Biochemist: We start with a nanobody designed against a DUF3788 family protein from Bacteroidales.

Target: MNALILKDKEVFPTDEVLENALKSSYPAFNKLRDELTATDVRIEWNYYNDGKAWMGKMLFKKKNLGWLQIYDGYCTTSCFFMERHLEAIGGLDITESIKTNFYQQKPSGKLTPMTVNIHTAEDIDDTLKMLDFKKKLK

Starting binder: QVQLVESGGGLVQAGGSLRLSCAASGFTLSSYRIAWFRRAPGKEREFVAAIVGKKGYTFYTDSVKGRFTISRDHAKNTVSLQMNSLRPEDTAVYYCATRDAESFQEYWGQGTRVTVSA

The two are predicted to dock like this:
């Protein structure tokens, strides 16, 4: 299990910083960023003291959809879901292993994370479907 | 009081079959996830299969796909795991688990042992 890589509070995640961290997955990240913009999702970068790392909050209007996290050579997008939403997730048209990983997690607290790993552009469609589902909840 | 009780474990030769059962009391196995986990000797507990929601969506870890089938009987308030084509690496204590939708309390059975001999 890899650790978050953007650990320096004084180094904002500029394009250069992100390219250096993401390496060969940076083009996929750029495509993801373009798709987020096209669907009115903005990234708000914050340094989180409890994790000692920069993370991107994905916002649609006032709603926090989840987090974009940067690792060495890839990134992830995560949404958190309440127990009452778990059945509907079973019906999402996304890669089955994402749903299997979601359901295999030991329940803790009120929220369960669903995470999409982004290495190549092909991974982005699952993120967009997950985010679209999150936008429409409640 | 919420309680989960597993049964159906035993000793079986490779290639054989067993059917595990998880009986619930103190709550109804309704629209939420019921899952089977297993712990092999010296290893961490791992996910095996889950059945989710009223529609009964099923999910399996890769190593058991095509061999194991999870099912639910609402009348008996039970979840079953049909295990076919068993292999020595399936040897483990098998647990069923759920989380209460209201309290979010995690519930686990005490487990049932499955031993698959070569």
């Amino acid at each position: 299990m890899n650790a978050l890589i953007l650990k320096d509070k004084e180094v904002f995640p500029t394009d250069e910083v992100l390219e250096n961290a993401l390496k060969s997955s940076y083009p996929a990240f750029n495509k993801l960023r373009d798709e987020l913009t096209a669907t009115d999702v903005r990234i708000e970068w914050n340094y989180y003291n409890d994790g000692k790392a920069w993370m991107g909050k994905m916002l649609f209007k006032k709603k926090n959809l989840g987090w974009l996290q940067i690792y060495d050579g890839y990134c992830t997008t995560s949404c958190f879901f309440m127990e009452r939403h778990l059945e509907a997730i079973g019906g999402l048209d996304i890669t089955e292993s994402i749903k299997t990983n979601f359901y295999q997690q030991k329940p803790s607290g009120k929220l369960t994370p669903m995470t999409v790993n982004i290495h190549t552009a092909e991974d982005i469609d699952d993120t967009l479907k997950m985010l679209d589902f999150k936008k429409k909840l409640k | 009081q919420v309680q989960l009780v597993e049964s159906g474990g035993g000793l079986v030769q490779a290639g054989g079959s067993l059917r595990l059962s998880c009986a619930a009391s103190g709550f109804t196995l309704s629209s939420y996830r019921i899952a089977w986990f297993r712990r092999a000797p010296g290893k961490e507990r791992e996910f095996v299969a889950a059945i989710v929601g009223k529609k009964g969506y099923t999910f399996y870890t890769d190593s058991v796909k095509g061999r194991f089938t999870i099912s639910r009987d609402h009348a008996k308030n039970t979840v079953s795991l049909q295990m076919n084509s068993l292999r020595p690496e399936d040897t483990a204590v098998y647990y069923c688990a759920t989380r209460d939708a209201e309290s979010f309390q995690e519930y686990w059975g005490q487990g049932t042992r499955v031993t698959v001999s070569a």

How does it sit?

Structural biologist: All structures and binding outcomes here are computed, not measured. Numbering is sequential along each chain, and residues are the binder's unless I say target.

Arg33 in CDR1 and Val52 and Phe59 in CDR2 surround target Tyr103, on a helix. Tyr57 covers target Gly90 and Gly91, while the Lys54 and Lys55 backbones hydrogen-bond to target Glu87. In CDR3, Arg99 forms a salt bridge with target Glu83. Framework Phe47 rests against target Gln104.

Biochemist: Take Y32W, R33E, V52L and Y57P. Tyr32 has no steady contact; the others meet the target's Tyr103 or glycine pair. Good idea or bad?

Structural biologist: Bad; predicted binding drops, and no reliable pose emerges. Replacing Arg33 may cost its hydrogen bonds to the target backbone, but no change is isolated.

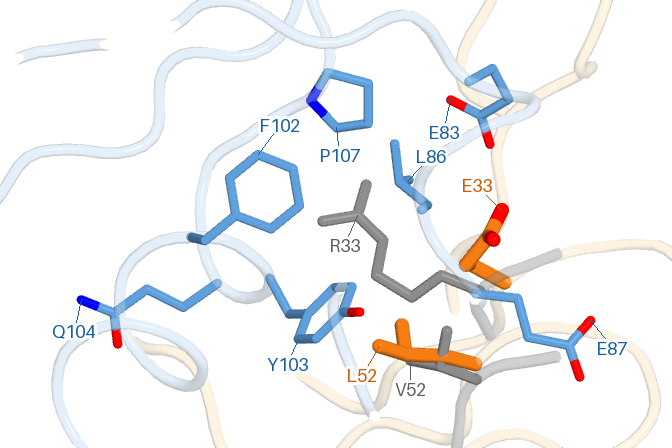
R33E and V52L overlaid on the earlier pose near target Tyr103, with old side chains gray, new ones orange and target residues blue. Throughout, dashed lines are the polar contacts of just the one model drawn; the text counts only contacts that most of the models share.

Biochemist: Might Y32G, F59L and F104Y be expected to bind more poorly? Phe59 touches target Lys99 and Tyr103; Phe104 touches target Glu83 and Lys110.

Structural biologist: Yes, poorer binding is expected. The placement is uncertain, but leucine may cover less of the helix than a flat ring.

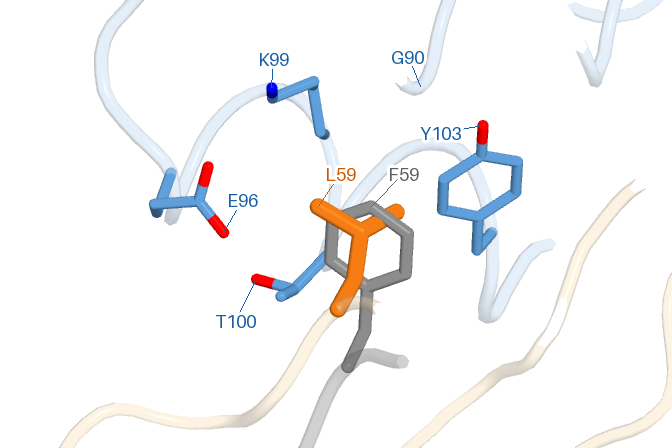
F59L beside target Lys99, Thr100 and Tyr103.

Biochemist: Is S31G, R33S, Y57S and R99W an upgrade? Ser31 lacks steady contact, but the others hold target Tyr103, Gly90 and Glu83, respectively.

Structural biologist: No, a predicted downgrade, without a convincing pose. Two small serines probably leave gaps where large side chains lay.

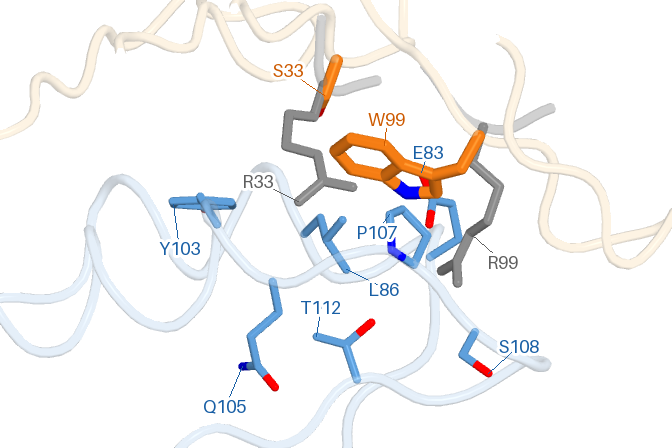
R99W and R33S overlaid on the earlier pose near target Glu83, Tyr103 and Pro107.

Biochemist: With Y32S, G56N and A101S, would the complex be more or less stable? Only Ala101 reaches the target, grazing its Glu83.

Structural biologist: More stable, by prediction, so this becomes the working design. Ser101 still grazes target Glu83, and the other two make no lasting contact, so contacts don't explain the gain.

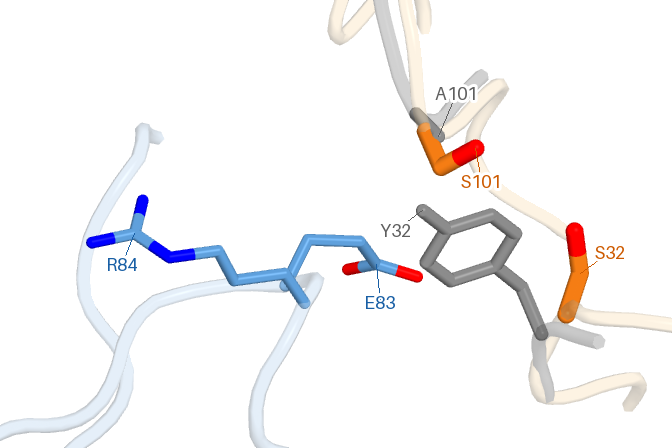
A101S and Y32S with target Glu83 and Arg84.

Biochemist: Y57V, F59L, S101T and E106V: good idea or bad? Tyr57 covers the target glycines, Phe59 now also meets target Thr100, and Glu106 leans on target Pro107.

Structural biologist: Bad; modelled binding drops sharply. No dependable pose remains, perhaps because two aromatic faces disappear together.

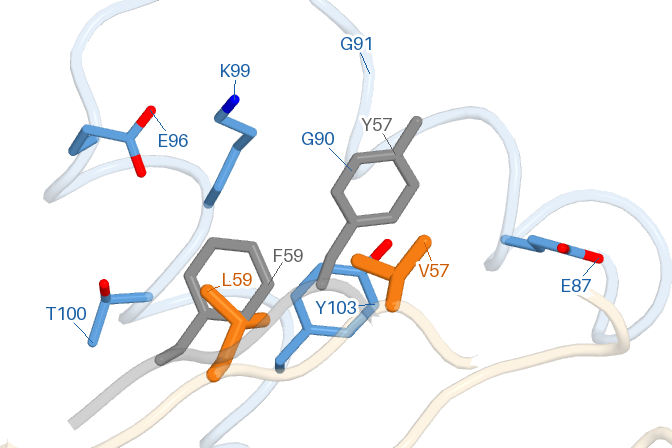
F59L and Y57V near target Gly90, Gly91 and Tyr103.

Biochemist: Should we expect poorer binding from R33F, V52F, K54E and T98F? Arg33 and Val52 flank target Tyr103, Lys54's backbone engages target Glu87, and Thr98 has no steady partner.

Structural biologist: Yes, far poorer binding is expected, with no settled placement. The rings might crowd target Tyr103, and Glu54 might repel target Glu87.

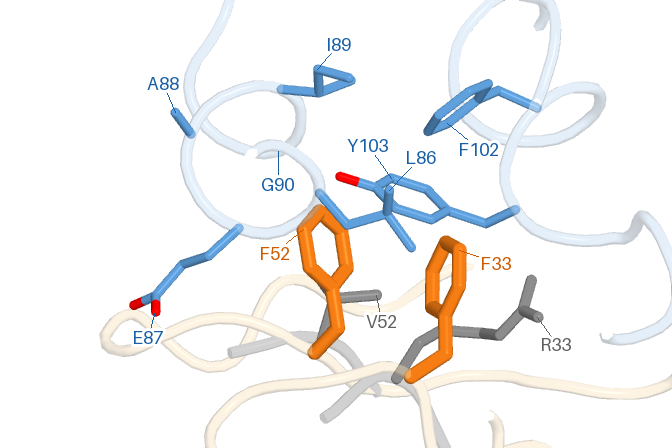
R33F and V52F overlaid on the earlier pose near target Leu86 and Tyr103.

Biochemist: Is G53R, K54R, R99S and F104R an upgrade? The first two positions adjoin target Glu87; the others contact target Glu83.

Structural biologist: No, a large predicted downgrade, and the pose is unresolved. Arginines near acidic residues still need room, which position 53 may lack.

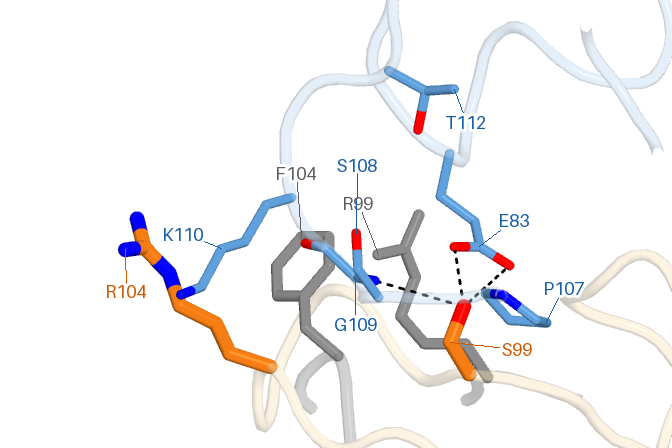
R99S and F104R near target Glu83, Pro107 and Lys110.

Biochemist: Would R33K, K55R, Y57R and S101D make the complex more or less stable? The old residues reach target Tyr103, Glu87, Gly90 and, faintly, Glu83.

Structural biologist: Much less stable in the model, with no trustworthy pose. Lysine keeps arginine's charge but lacks its flat, hydrogen-bonding guanidinium group, which is one possible cause.

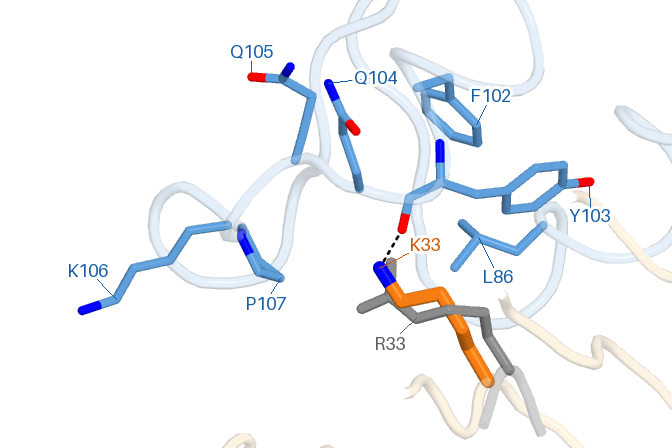
R33K beside target Tyr103 and Gln105.

Biochemist: Y57P alone replaces the ring over target Gly90 and Gly91. Good idea or bad?

Structural biologist: Bad; predicted binding falls steeply, leaving no clear pose. Glycines expose a helix's backbone, where a ring can lie flat. Proline probably loses that fit and may distort CDR2.

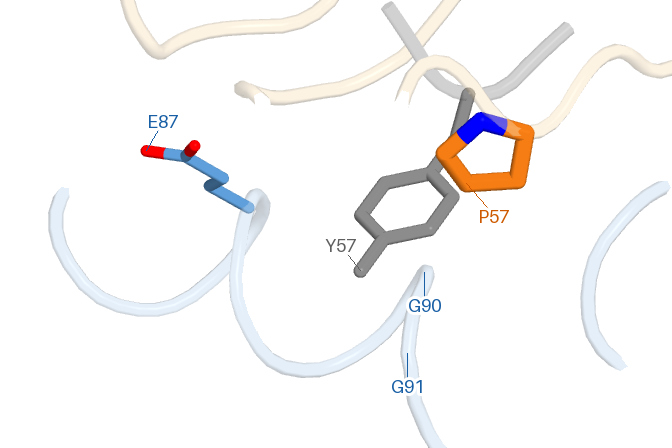
Y57P beside target Gly90 and Gly91.

Biochemist: Might G53I, Y57F, F59E and R99Y bind more poorly? Gly53 brushes target Glu87; the rest contact the target's glycines, Tyr103 and Glu83.

Structural biologist: Yes, much weaker binding is predicted, and the placement is unclear. Position 57 keeps a ring, so I suspect bulk at 53 or charge at 59.

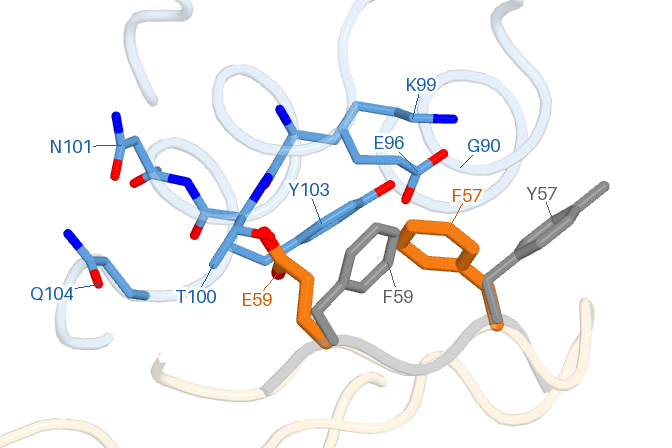
F59E and Y57F overlaid on the earlier pose near target Gly90, Lys99 and Tyr103.

Biochemist: Is Y57R, R99G and S101R an upgrade? That alters the cover on the target glycines and two neighbours of target Glu83.

Structural biologist: No, a computed downgrade, with no reliable geometry. Losing both the ring and Arg99's side chain plausibly removes too much packing.

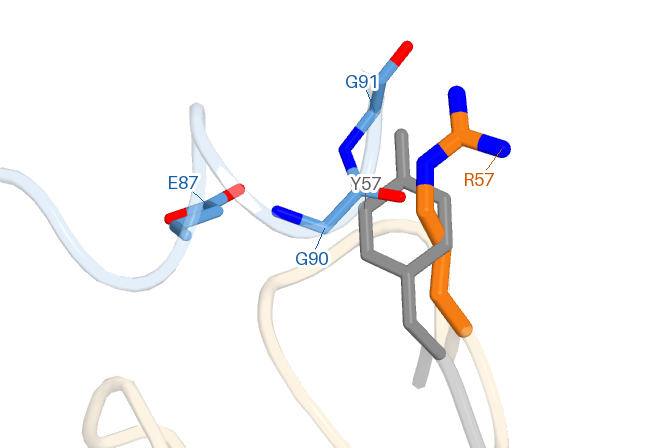
Y57R near target Glu87, Gly90 and Gly91.

Biochemist: More or less stable with R99Q alone? Arg99 pairs with target Glu83, lies against target Pro107 and hydrogen-bonds to target Gly109's backbone.

Structural biologist: About equally stable, as modelled. Glutamine keeps the packing and hydrogen bond without the salt bridge, suggesting the charge is dispensable. The working design retains Arg99.

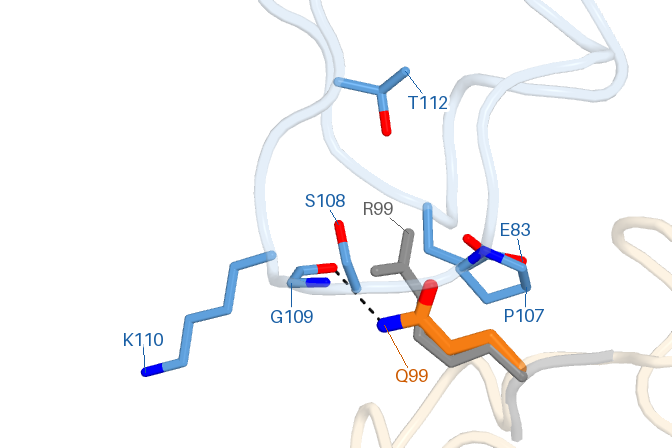
R99Q with target Glu83, Pro107 and Gly109.

Biochemist: What about I34T, at a CDR1 position without steady target contact? Good idea or bad?

Structural biologist: Good; predicted affinity rises, and it joins the working design. Thr34 makes no steady contact either. It might help position neighbouring Arg33, but that is conjecture.

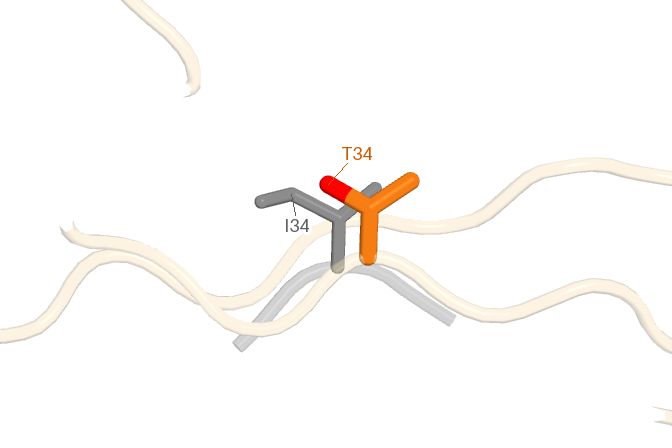
I34T, with no target residue close enough to draw.

Biochemist: Would you expect poorer binding from Y57D, F59Y and R99S? Those positions touch the target's glycines, its Tyr103 helix, and its Glu83 and Pro107.

Structural biologist: Yes, far poorer in the prediction, and the pose shifts. Tyr59 keeps the helix contacts, while Ser99 hydrogen-bonds to target Glu83 and still meets its Pro107. Arg33 and Phe37 gain packing there too. But Asp57 only skims target Gly90, and Lys55 loses its bond to target Glu87. The missing ring is my main suspect.

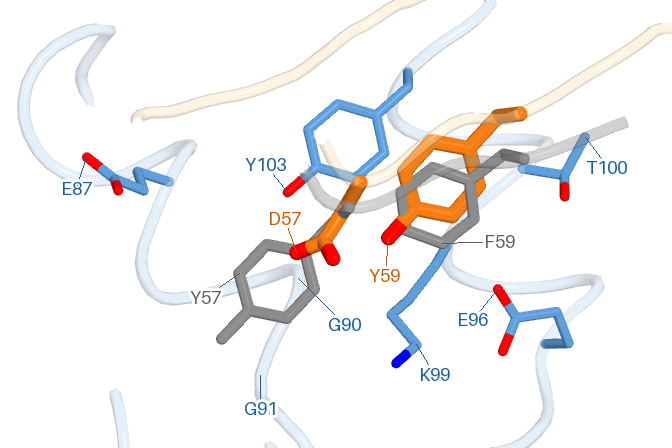
F59Y and Y57D near target Gly90, Gly91 and Tyr103.

Biochemist: Is G53S an upgrade? Gly53 just brushes target Glu87.

Structural biologist: No, a large predicted downgrade, with no credible pose. Since even serine fares badly, the loop probably needs glycine's small size or unusual backbone angles to engage target Glu87.

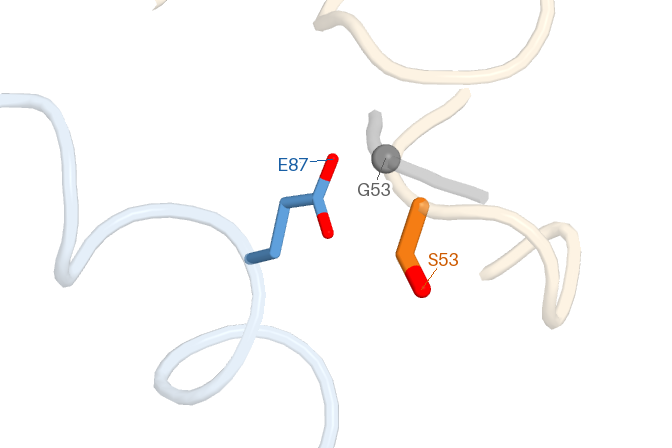
G53S beside target Glu87.

Biochemist: With L29F, S103D, F104G and Q105I, is the complex more or less stable? Only Phe104 has a steady partner, now just target Lys110.

Structural biologist: More stable, by prediction, and all four enter the working design. Gly104 lightly touches target Glu83 and Pro107; the others make no lasting contact. CDR3 may settle more comfortably, but the contacts offer no clear explanation.

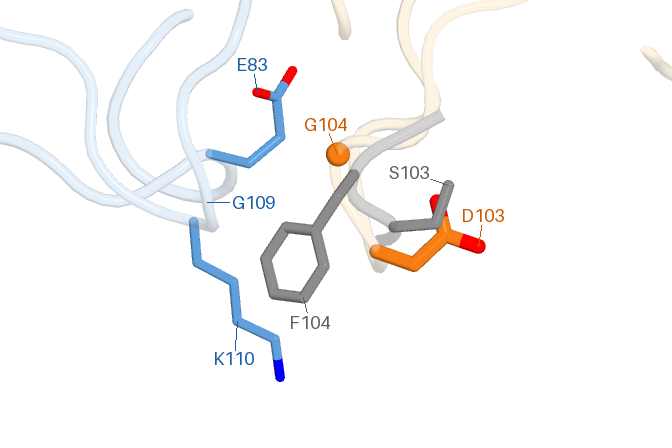
F104G and S103D near target Glu83 and Lys110.

Biochemist: S31F, R99N, D100S and E106D: good idea or bad? Ser31 grazes target Glu87, and Asp100 target Glu83. Arg99 holds target Glu83, Pro107 and Thr112, and Glu106 shares that proline.

Structural biologist: Bad; computed binding drops. Phe31 still only grazes, and Ser100 loses contact. Asn99 hydrogen-bonds to target Glu83 and keeps the proline, but loses target Thr112. Asp106 gains a bond to target Ser108's backbone, yet sits near target Glu83, where repulsion may outweigh that gain.

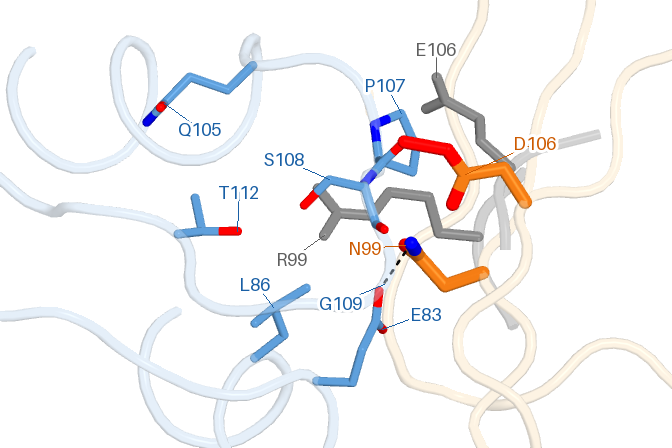
R99N and E106D near target Glu83, Pro107 and Ser108.

Biochemist: Which design comes out best overall?

Structural biologist: The one carrying L29F, Y32S, I34T, G56N, A101S, S103D, F104G and Q105I: QVQLVESGGGLVQAGGSLRLSCAASGFTFSSSRTAWFRRAPGKEREFVAAIVGKKNYTFYTDSVKGRFTISRDHAKNTVSLQMNSLRPEDTAVYYCATRDSEDGIEYWGQGTRVTVSA

It is predicted to bind far better than the start, with moderate confidence in its interface.

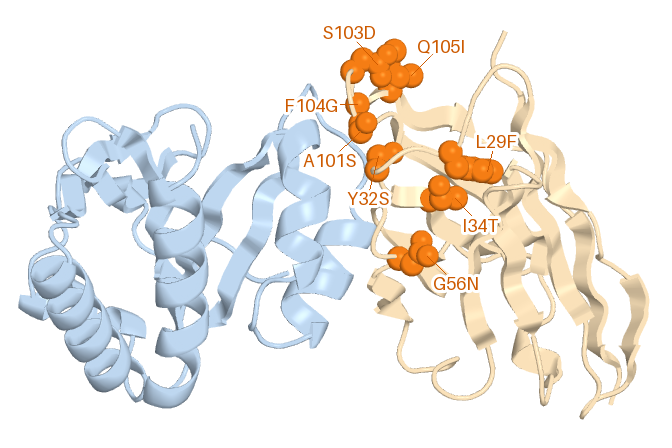
The final complex, target pale blue and binder pale orange, with changed side chains as orange spheres.

Biochemist: So what does this target want from a binder?

Structural biologist: The predictions favor glycine at 53 and a ring at 57 over the target glycines, with the CDR2 backbone engaging target Glu87. They also favor keeping Arg33 for backbone hydrogen bonding and hydrophobic Val52 and Phe59 around target Tyr103, though that evidence comes from combined changes. At 99, a long polar side chain, arginine or glutamine, suits the spot beside target Pro107.

They argue against any side chain at 53, proline at 57 and, more tentatively, acids close to target Glu83. The predicted gains come from changes around the interface that leave its central residues in place.